The target, a HicB-like antitoxin domain-containing protein from Cyanophyceae: MPLKRSGEKKMKKLKYRIVIQWSDEDNCYLVGLPDFPGQKWRTHGSTYAESVKNAEEVLESLMELYQKLGESLPEPEINKKREILQK

The starting design, a 63-residue minibinder: DEELVEEFKAFLEQAKEDKEDPKTIYKTMMERINAAEGKRKASHSVVLQMLKLLIEFIDENNQ

Here is the predicted structure of the unmutated complex.
Amino acid sequence: MPLKRSGEKKMKKLKYRIVIQWSDEDNCYLVGLPDFPGQKWRTHGSTYAESVKNAEEVLESLMELYQKLGESLPEPEINKKREILQK
Amino acid sequence: DEELVEEFKAFLEQAKEDKEDPKTIYKTMMERINAAEGKRKASHSVVLQMLKLLIEFIDENNQ
């Protein structure tokens, strides 16, 4: 099992959802970060792999933005999942 | 694309003069990106560039 290499600021395992959805209108995959309020689609990609890479880059920038704004990061949906399912 | 970036830069200049709250600026930026011309969406590099400009704007105003 490969180990992560250390040496840079290592974010903890992020639990935010990434949505990748094909769009005929835009002829690309739309990428969303539904745990973050506001914009439904944050970026896009031409392949699944590119879409994931782009999602991670946007996510990192959004987290930095929240820090600069003094805002608490959104609660990952997985942390809320058992309450939603019980309803 | 470059038109969205230039519009956002102009928006930031106006917001700086009006001393607008950075949280409101971020919300307005996201609404403008969502409401921008439906012919095309902002490229990934444009999205990152706009986020970087906003982060830099906040850093300057926190000093």

The site has two parts. A target helix presents the nonpolar Val58, Leu62, Leu65 and Leu69, bordered by charged residues, to the binder's second and third helices. Beside it, target strands and loops carry Asp26, Gln39 and the stretch from Trp41 to His44, near the loop that joins those two binder helices. Every structure, gain, loss and unchanged result here is computed rather than measured.

## Round 1: Lys41

Lys41 to His leaves the prediction about the same, so the starting sequence remains the working design. In the binder's loop, lysine lies against target Cys28, Leu30 and His44, whereas histidine finds no lasting partner. Those lysine contacts appear to contribute little in this pose.

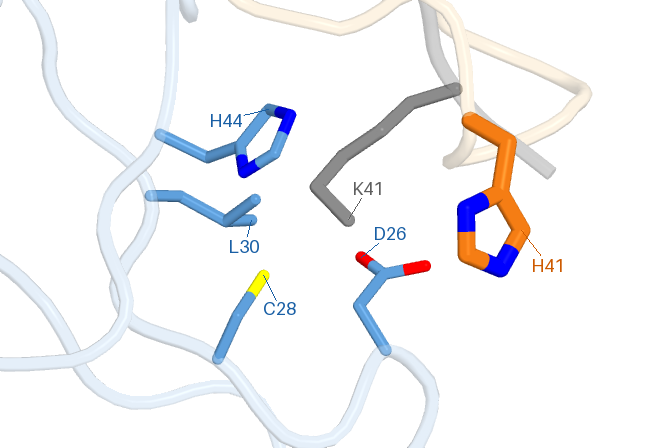
Lys41 to His, with the old side chain in gray, the new one in orange, and target Asp26, Cys28, Leu30 and His44 in blue. In every panel, a dashed line is a polar contact in that particular model; the discussion ignores those that don't recur across predictions.

## Round 2: Leu48

Leu48 to Met has a neutral predicted effect and is not kept. From the binder's third helix, either side chain rests on target Glu57 and Val58. New contacts elsewhere, such as binder Ile33 with target Gln39, bring no net benefit. One sizeable nonpolar residue seems able to stand in for the other.

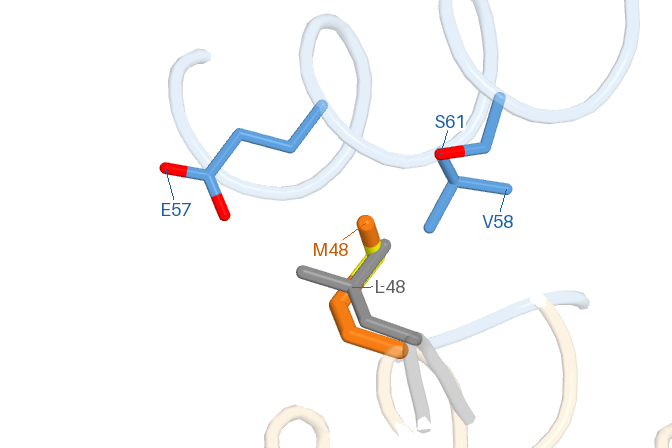
Leu48 to Met, with target Glu57, Val58 and Ser61.

## Round 3: Asn34

With Asn34 to Gln, the modelled interface holds about level, and the working design stays as it is. The longer amide in the binder's loop only grazes target Gln39, which asparagine meets more fully. Binder Met30 also leaves that glutamine, while binder Tyr26 trades target Arg42 and Leu62 for Leu69. Contacts can rearrange without changing the overall prediction.

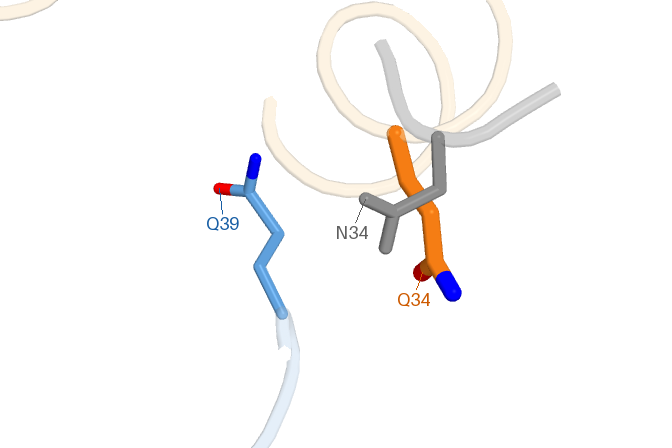
Asn34 to Gln, with target Gln39.

## Round 4: Val47

Val47 to Ile gives a large predicted gain and enters the working design. On the binder's third helix, valine scarcely reaches target Arg42 and Val58. Isoleucine, still branched and nonpolar but one carbon larger, settles against target Gln39 and Arg42.

The pose shifts too. Binder Lys23 and Tyr26 now meet target Leu69, and binder Ile33 meets target Gln39. Binder Tyr26 gives up target Leu62 and its hydrogen bond to Arg42, and binder Lys41 leaves target His44. The gain may reflect both a better-filled gap and the reseating of the whole binder.

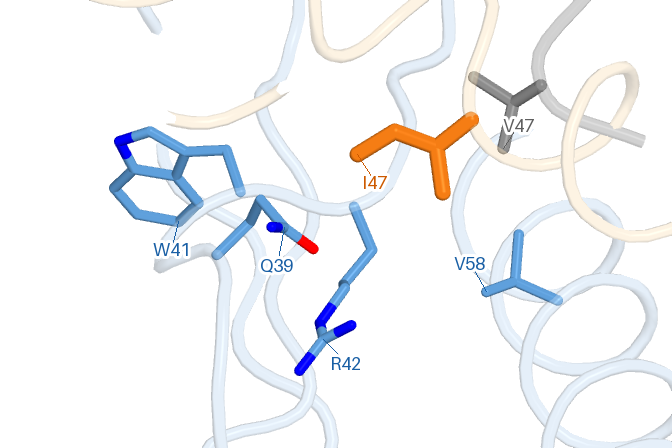
Val47 to Ile, with target Gln39, Trp41, Arg42 and Val58.

## Round 5: His44 and Ser45

His44 to Asn and Ser45 to Gln together have a negative predicted effect, and neither is kept. Both sit early in the binder's third helix. Histidine lies against target Leu30, Trp41 and His44, while the smaller asparagine meets target Trp41, Arg42 and Thr43. Glutamine reaches target His44 better than serine does. Losing the histidine ring may be the cost, but the two mutations cannot be separated.

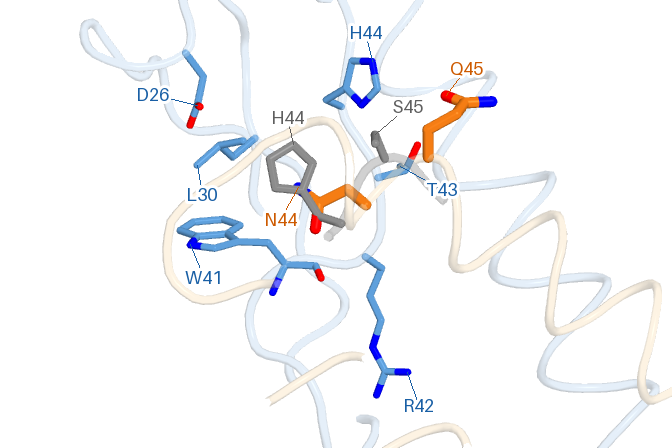
His44 to Asn and Ser45 to Gln, with target Asp26, Leu30, Trp41, Arg42, Thr43 and His44.

## Round 6: Lys41

The Lys41 to Trp variant is expected to be a weaker binder and is set aside. In the working design, this loop lysine only brushes target Glu25 and Asp26. Tryptophan spreads across target Asp26, Leu30, Trp41, Arg42 and His44, but the pose moves: binder Tyr26 loses target Leu69, and binder Ile33 and Asn34 lose target Gln39. Accommodating the bulky ring plausibly costs more than its contacts return.

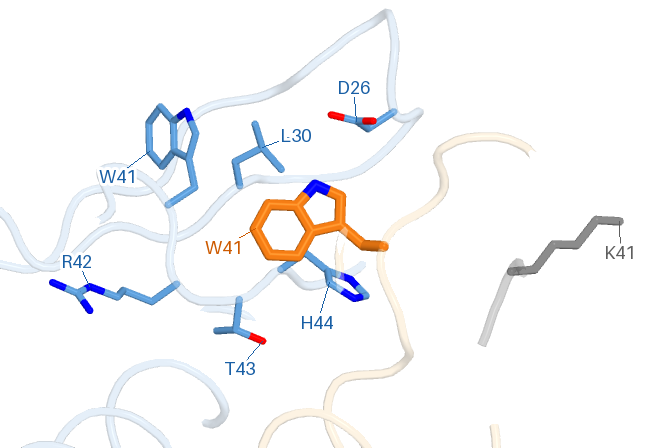
Lys41 to Trp, with the old binder overlaid on the new pose and target Asp26, Leu30, Trp41, Arg42, Thr43 and His44 drawn.

## Round 7: Leu48

Leu48 to Ser brings a predicted loss, so leucine stays. Leucine covers target Glu57 and Val58, while the short, polar serine hardly reaches even Val58. Since methionine is tolerated in round 2, this third-helix position probably needs nonpolar bulk more than one exact shape.

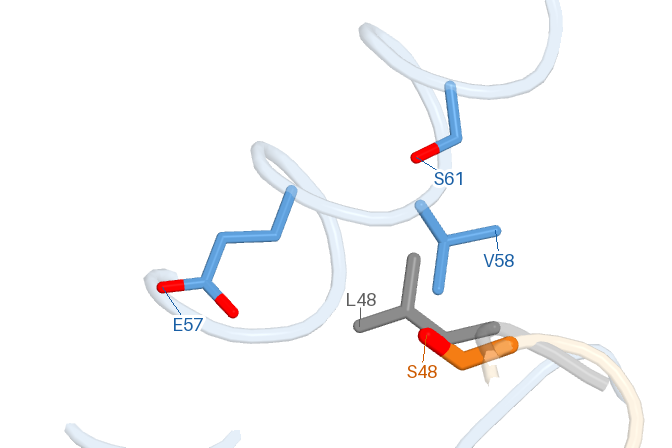
Leu48 to Ser, with target Glu57, Val58 and Ser61.

## Round 8: Pro22 and Ile33

With Pro22 to Asp and Ile33 to Phe, the modelled interface improves, and both are carried forward. Neither second-helix residue gains a contact of its own. Position 22 stays at the fringe of target Leu69, and phenylalanine touches target Gln39 less than isoleucine does.

Elsewhere, binder Ala36 comes to rest on target Trp41, Arg42 and Thr43, while binder Asn34 loses a hydrogen bond to target Gln39 and binder His44 leaves target Leu30 and Trp41. The benefit may come indirectly from a repositioned loop, and cannot be assigned to either mutation alone.

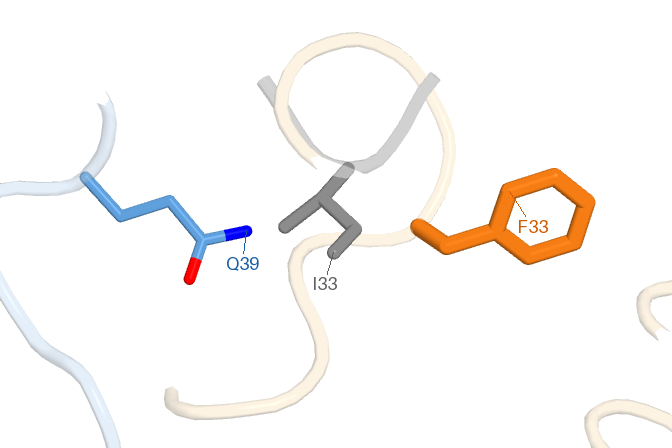
Ile33 to Phe, with target Gln39.

## Round 9: Ala42

For Ala42 to Pro, the predicted effect is negative, and alanine is retained. Both residues make a backbone hydrogen bond to target His44, but with proline the neighbouring binder Lys41 loses the hydrogen bond it now makes to the backbone of target Asp26. Proline restricts backbone geometry, which may disturb the loop in this version of the binder.

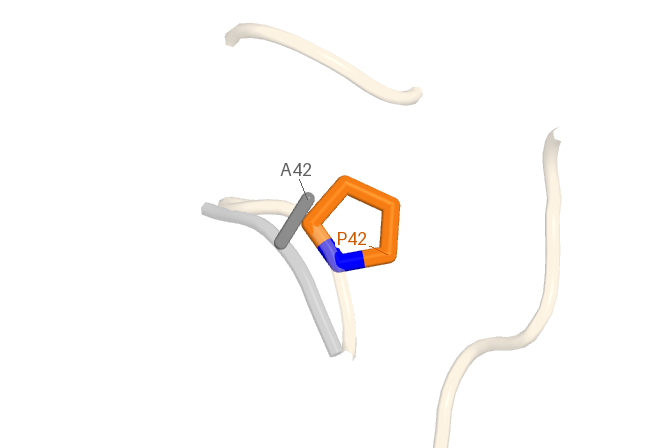
Ala42 to Pro, with no target residue near enough to be drawn.

## Round 10: Glu20, Asp21 and Leu51

Glu20 to Met, Asp21 to Glu and Leu51 to Tyr yield what is expected to be a stronger binder, which becomes the working design. Binder loop positions 20 and 21 have no stable target contact before or after. On the third helix, leucine meets only target Ser61. Tyrosine extends over target Val58, Ser61, Leu62 and Leu65 and hydrogen-bonds to target Arg42.

An aromatic ring tipped with a hydroxyl suits a nonpolar patch with a polar edge. Tyr51 is therefore the likeliest contributor, although it is not tested alone.

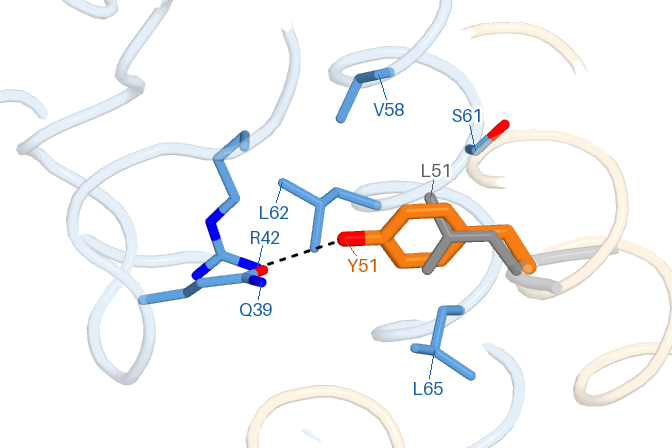
Leu51 to Tyr, with target Gln39, Arg42, Val58, Ser61, Leu62 and Leu65.

## Round 11: Val46

Val46 to Ala makes no appreciable difference to the prediction and is not adopted. Neither side chain steadily engages the target. Successive residues of a helix point in different directions, so binder position 46 can matter little even though 47 and 48 lie in the interface.

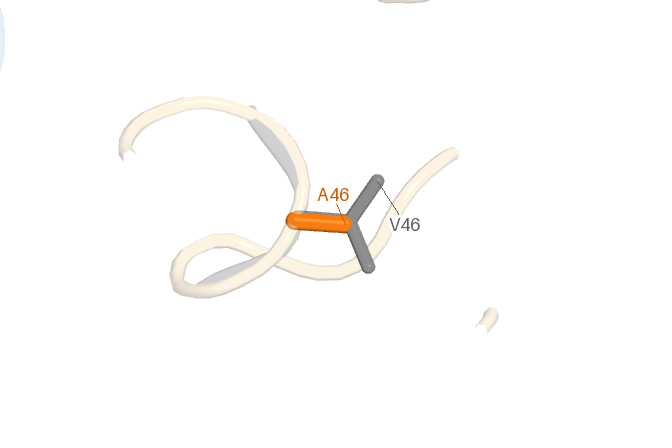
Val46 to Ala, with no target residue close enough to show.

## Round 12: Met30 and Lys41

Met30 to Ile with Lys41 to Pro produces a large predicted loss, and the pair is dropped. On the binder's second helix, methionine spans target Gly38 and Gln39, while the shorter, branched isoleucine reaches only Gln39. Proline stays against target His44 but cannot donate lysine's hydrogen bond to the target Asp26 backbone.

Between the mutations, binder Asn34 loses a backbone hydrogen bond to target Gln39, and binder Ala36 leaves target Trp41 and Arg42. Either mutation, or both, could be unseating the loop.

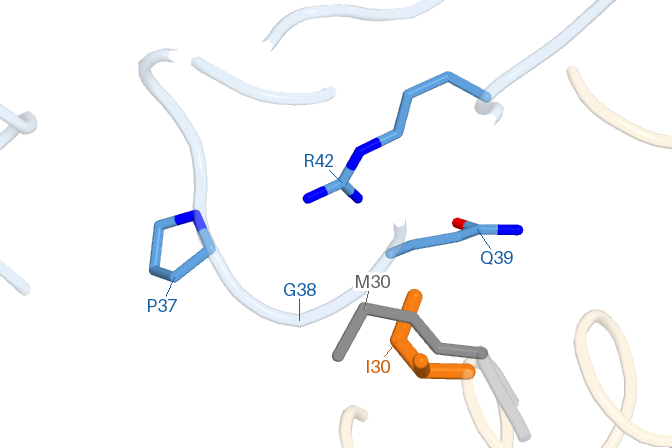
Met30 to Ile, with target Pro37, Gly38, Gln39 and Arg42.

## Round 13: Lys41 and Glu56

With Lys41 to Pro and Glu56 to Asp, the modelled interface deteriorates, so neither is kept. Binder position 56, on the third helix, has no regular target partner in either form. Proline again removes the hydrogen bond to target Asp26, and binder Ala36 lifts off target Trp41, Arg42 and Thr43. Suspicion falls on the proline, and the milder loss hints that Met30 to Ile adds harm in round 12.

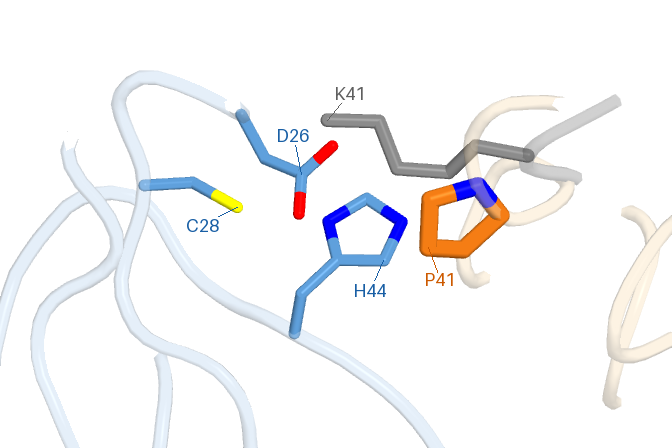
Lys41 to Pro, with target Asp26, Cys28 and His44.

## Round 14: Lys41

Lys41 to Ile has a negative predicted effect, and lysine stays. Isoleucine preserves the contact with target His44 but has no amino group to bond to the target Asp26 backbone. Binder Ala36 loses target Trp41 and Thr43, and relief of a like-charge approach between binder Glu37 and target Asp26 does not compensate.

Lysine's hydrogen bond appears to help secure the loop. The starting design lacks that bond, which could explain why histidine is tolerated in round 1.

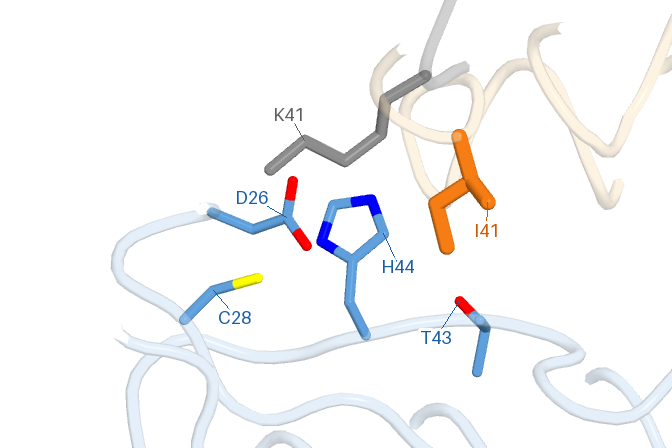
Lys41 to Ile, with target Asp26, Cys28, Thr43 and His44.

## Round 15: Lys16, Thr28 and Ala42

Lys16 to Ala, Thr28 to Ile and Ala42 to Pro give no clear predicted gain or loss, leaving the working design unchanged. Binder positions 16 and 28, in the first and second helices, form no persistent target contacts. As in round 9, proline keeps the backbone hydrogen bond to target His44 while binder Lys41 loses its bond to target Asp26.

The contacts do not explain why the outcome differs this time. They do caution against treating the lysine's bond as indispensable.

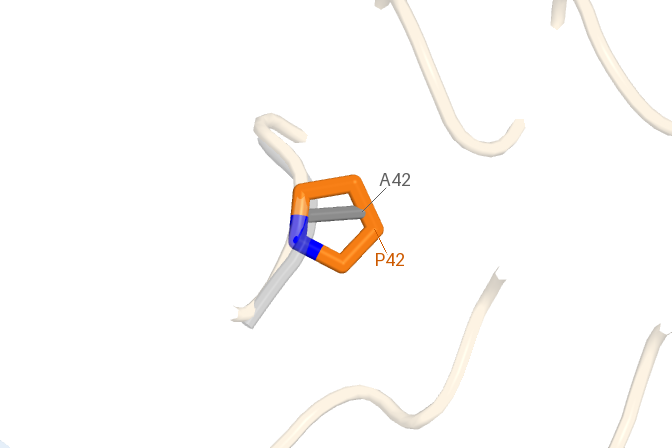
Ala42 to Pro, with no target residue within drawing range.

## Round 16: Met30, Lys39 and Ala42

The variant with Met30 to Ile, Lys39 to Glu and Ala42 to Pro is expected to be a much weaker binder and is discarded. Binder loop position 39 has no consistent partner either way, and proline retains the backbone bond to target His44. Isoleucine again misses target Gly38, and binder Asn34 and Ala36 lose the same contacts as in round 12. A new salt bridge from binder Lys41 to target Asp26 does not rescue the design.

Met30 to Ile is common to both large losses, making it the likely cause, though it is never isolated.

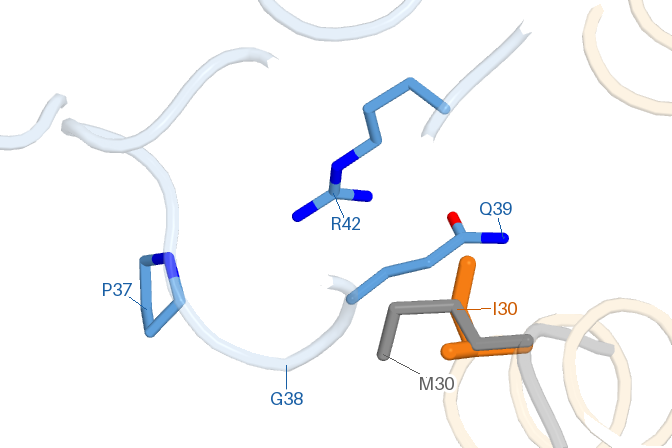
Met30 to Ile, beside target Pro37, Gly38, Gln39 and Arg42.

## Round 17: His44 and Ile58

With His44 to Tyr and Ile58 to Phe, the modelled interface deteriorates sharply, and both are left behind. They lie toward opposite ends of the binder's third helix. Histidine now hydrogen-bonds to target Thr43, Asn54 and Glu57, while tyrosine lies over target Leu30, Trp41, Thr43 and His44 without those bonds. Phenylalanine keeps isoleucine's contacts with target Lys68 and Leu69 and adds Leu65.

The pose shifts, separating binder Lys23 from target Glu71 and binder Met30 from target Gly38. Binder Tyr26 also loses its restored hydrogen bond to target Arg42. The larger rings may displace a well-matched polar network, though their shares of the loss are unknown.

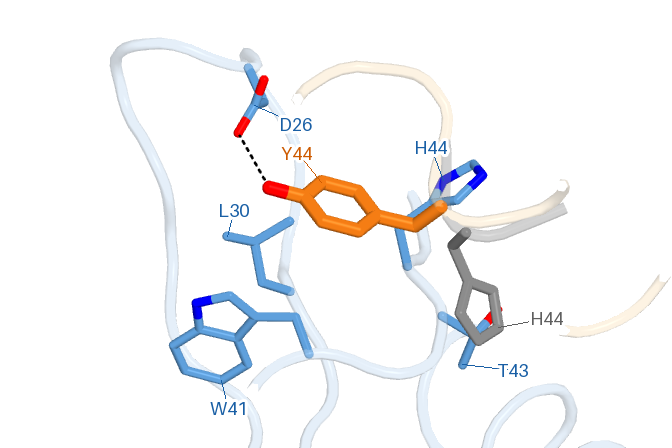
His44 to Tyr, with the old binder overlaid on the new pose and target Asp26, Leu30, Trp41, Thr43 and His44 drawn.

## Round 18: Asn34, Arg40 and Lys41

Asn34 to Gln, Arg40 to Gly and Lys41 to Pro result in a predicted loss and are not kept. All lie in the binder's loop. Position 34 loses its backbone hydrogen bond to target Gln39, position 40 remains without a stable partner, and position 41 lets go of target Asp26 and His44. Binder Lys39 picks up target Asp26 and Cys28, but binder Ala36 leaves target Trp41, Arg42 and Thr43. The loop seems to adopt a less favorable arrangement.

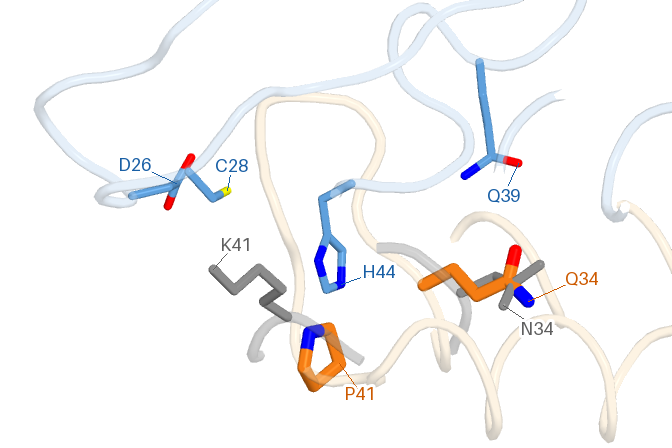
Lys41 to Pro and Asn34 to Gln, with target Asp26, Cys28, Gln39 and His44.

## Round 19: Tyr26, Phe33 and Gly38

For Tyr26 to Met, Phe33 to Leu and Gly38 to Lys, the predicted effect is strongly negative, and none is retained. On the binder's second helix, methionine keeps target Leu65 and Leu69 and adds Tyr66, but lacks tyrosine's hydrogen bond to target Arg42. Leucine only skims target Gln39. In the loop, replacing glycine removes a backbone hydrogen bond to target Asp26, perhaps because lysine cannot make the same turn.

Binder Lys23 also parts from target Glu71, and binder Met30 from target Gly38 and Gln39. No single mutation can be blamed.

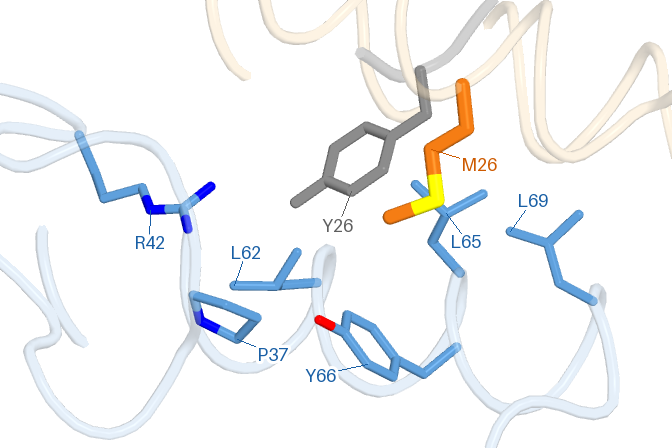
Tyr26 to Met, with target Pro37, Arg42, Leu62, Leu65, Tyr66 and Leu69.

## The resulting design and what the target favors

The best design overall is the one from round 10: DEELVEEFKAFLEQAKEDKMEDKTIYKTMMERFNAAEGKRKASHSVILQMYKLLIEFIDENNQ

It carries Glu20 to Met, Asp21 to Glu, Pro22 to Asp, Ile33 to Phe, Val47 to Ile and Leu51 to Tyr. Its interface is modelled with confidence, and it is expected to be a much stronger binder than the starting design.

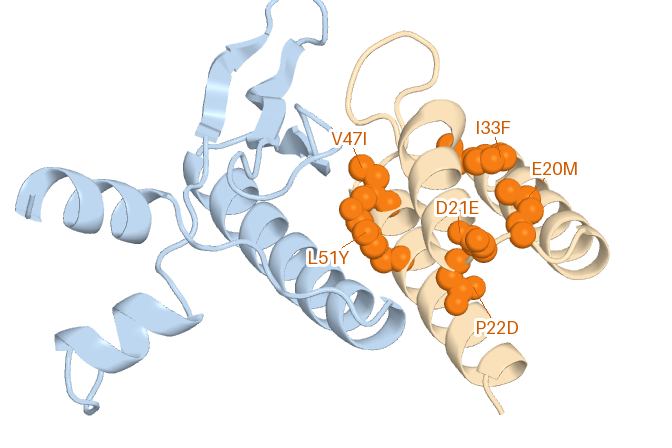
The final complex, with the target in pale blue, the binder in pale orange, and side chains that differ from the start as orange spheres.

The predictions favor a well-filled nonpolar face on the binder's third helix. Isoleucine at 47, which ends up against target Thr43, gives the clearest single gain. Position 48 suits leucine or methionine, and Leu54, Ile55 and Ile58 cover the region of target Leu65, Lys68 and Leu69. Binder tyrosines at 26 and 51 combine nonpolar contact with hydrogen bonds to target Arg42. At the edge, binder Lys23 and Asp59 form salt bridges with target Glu71 and Lys68 respectively, though neither is tested by mutation.

Against the target's strands and loops, the predictions favor a long, flexible methionine at binder position 30, a hydrogen-bonding histidine at 44, and a closely seated loop with Asn34, the small Ala36 and Gly38, and Lys41. They argue against serine at 48 and against tryptophan, isoleucine or proline at 41, while proline at 42 is neutral at best. Combined mutations also warn against isoleucine at 30 and larger rings at 44 and 58. Added bulk is predicted to help where it appears to fill a gap, and to hurt where it displaces the surrounding network of hydrogen bonds without enough in return.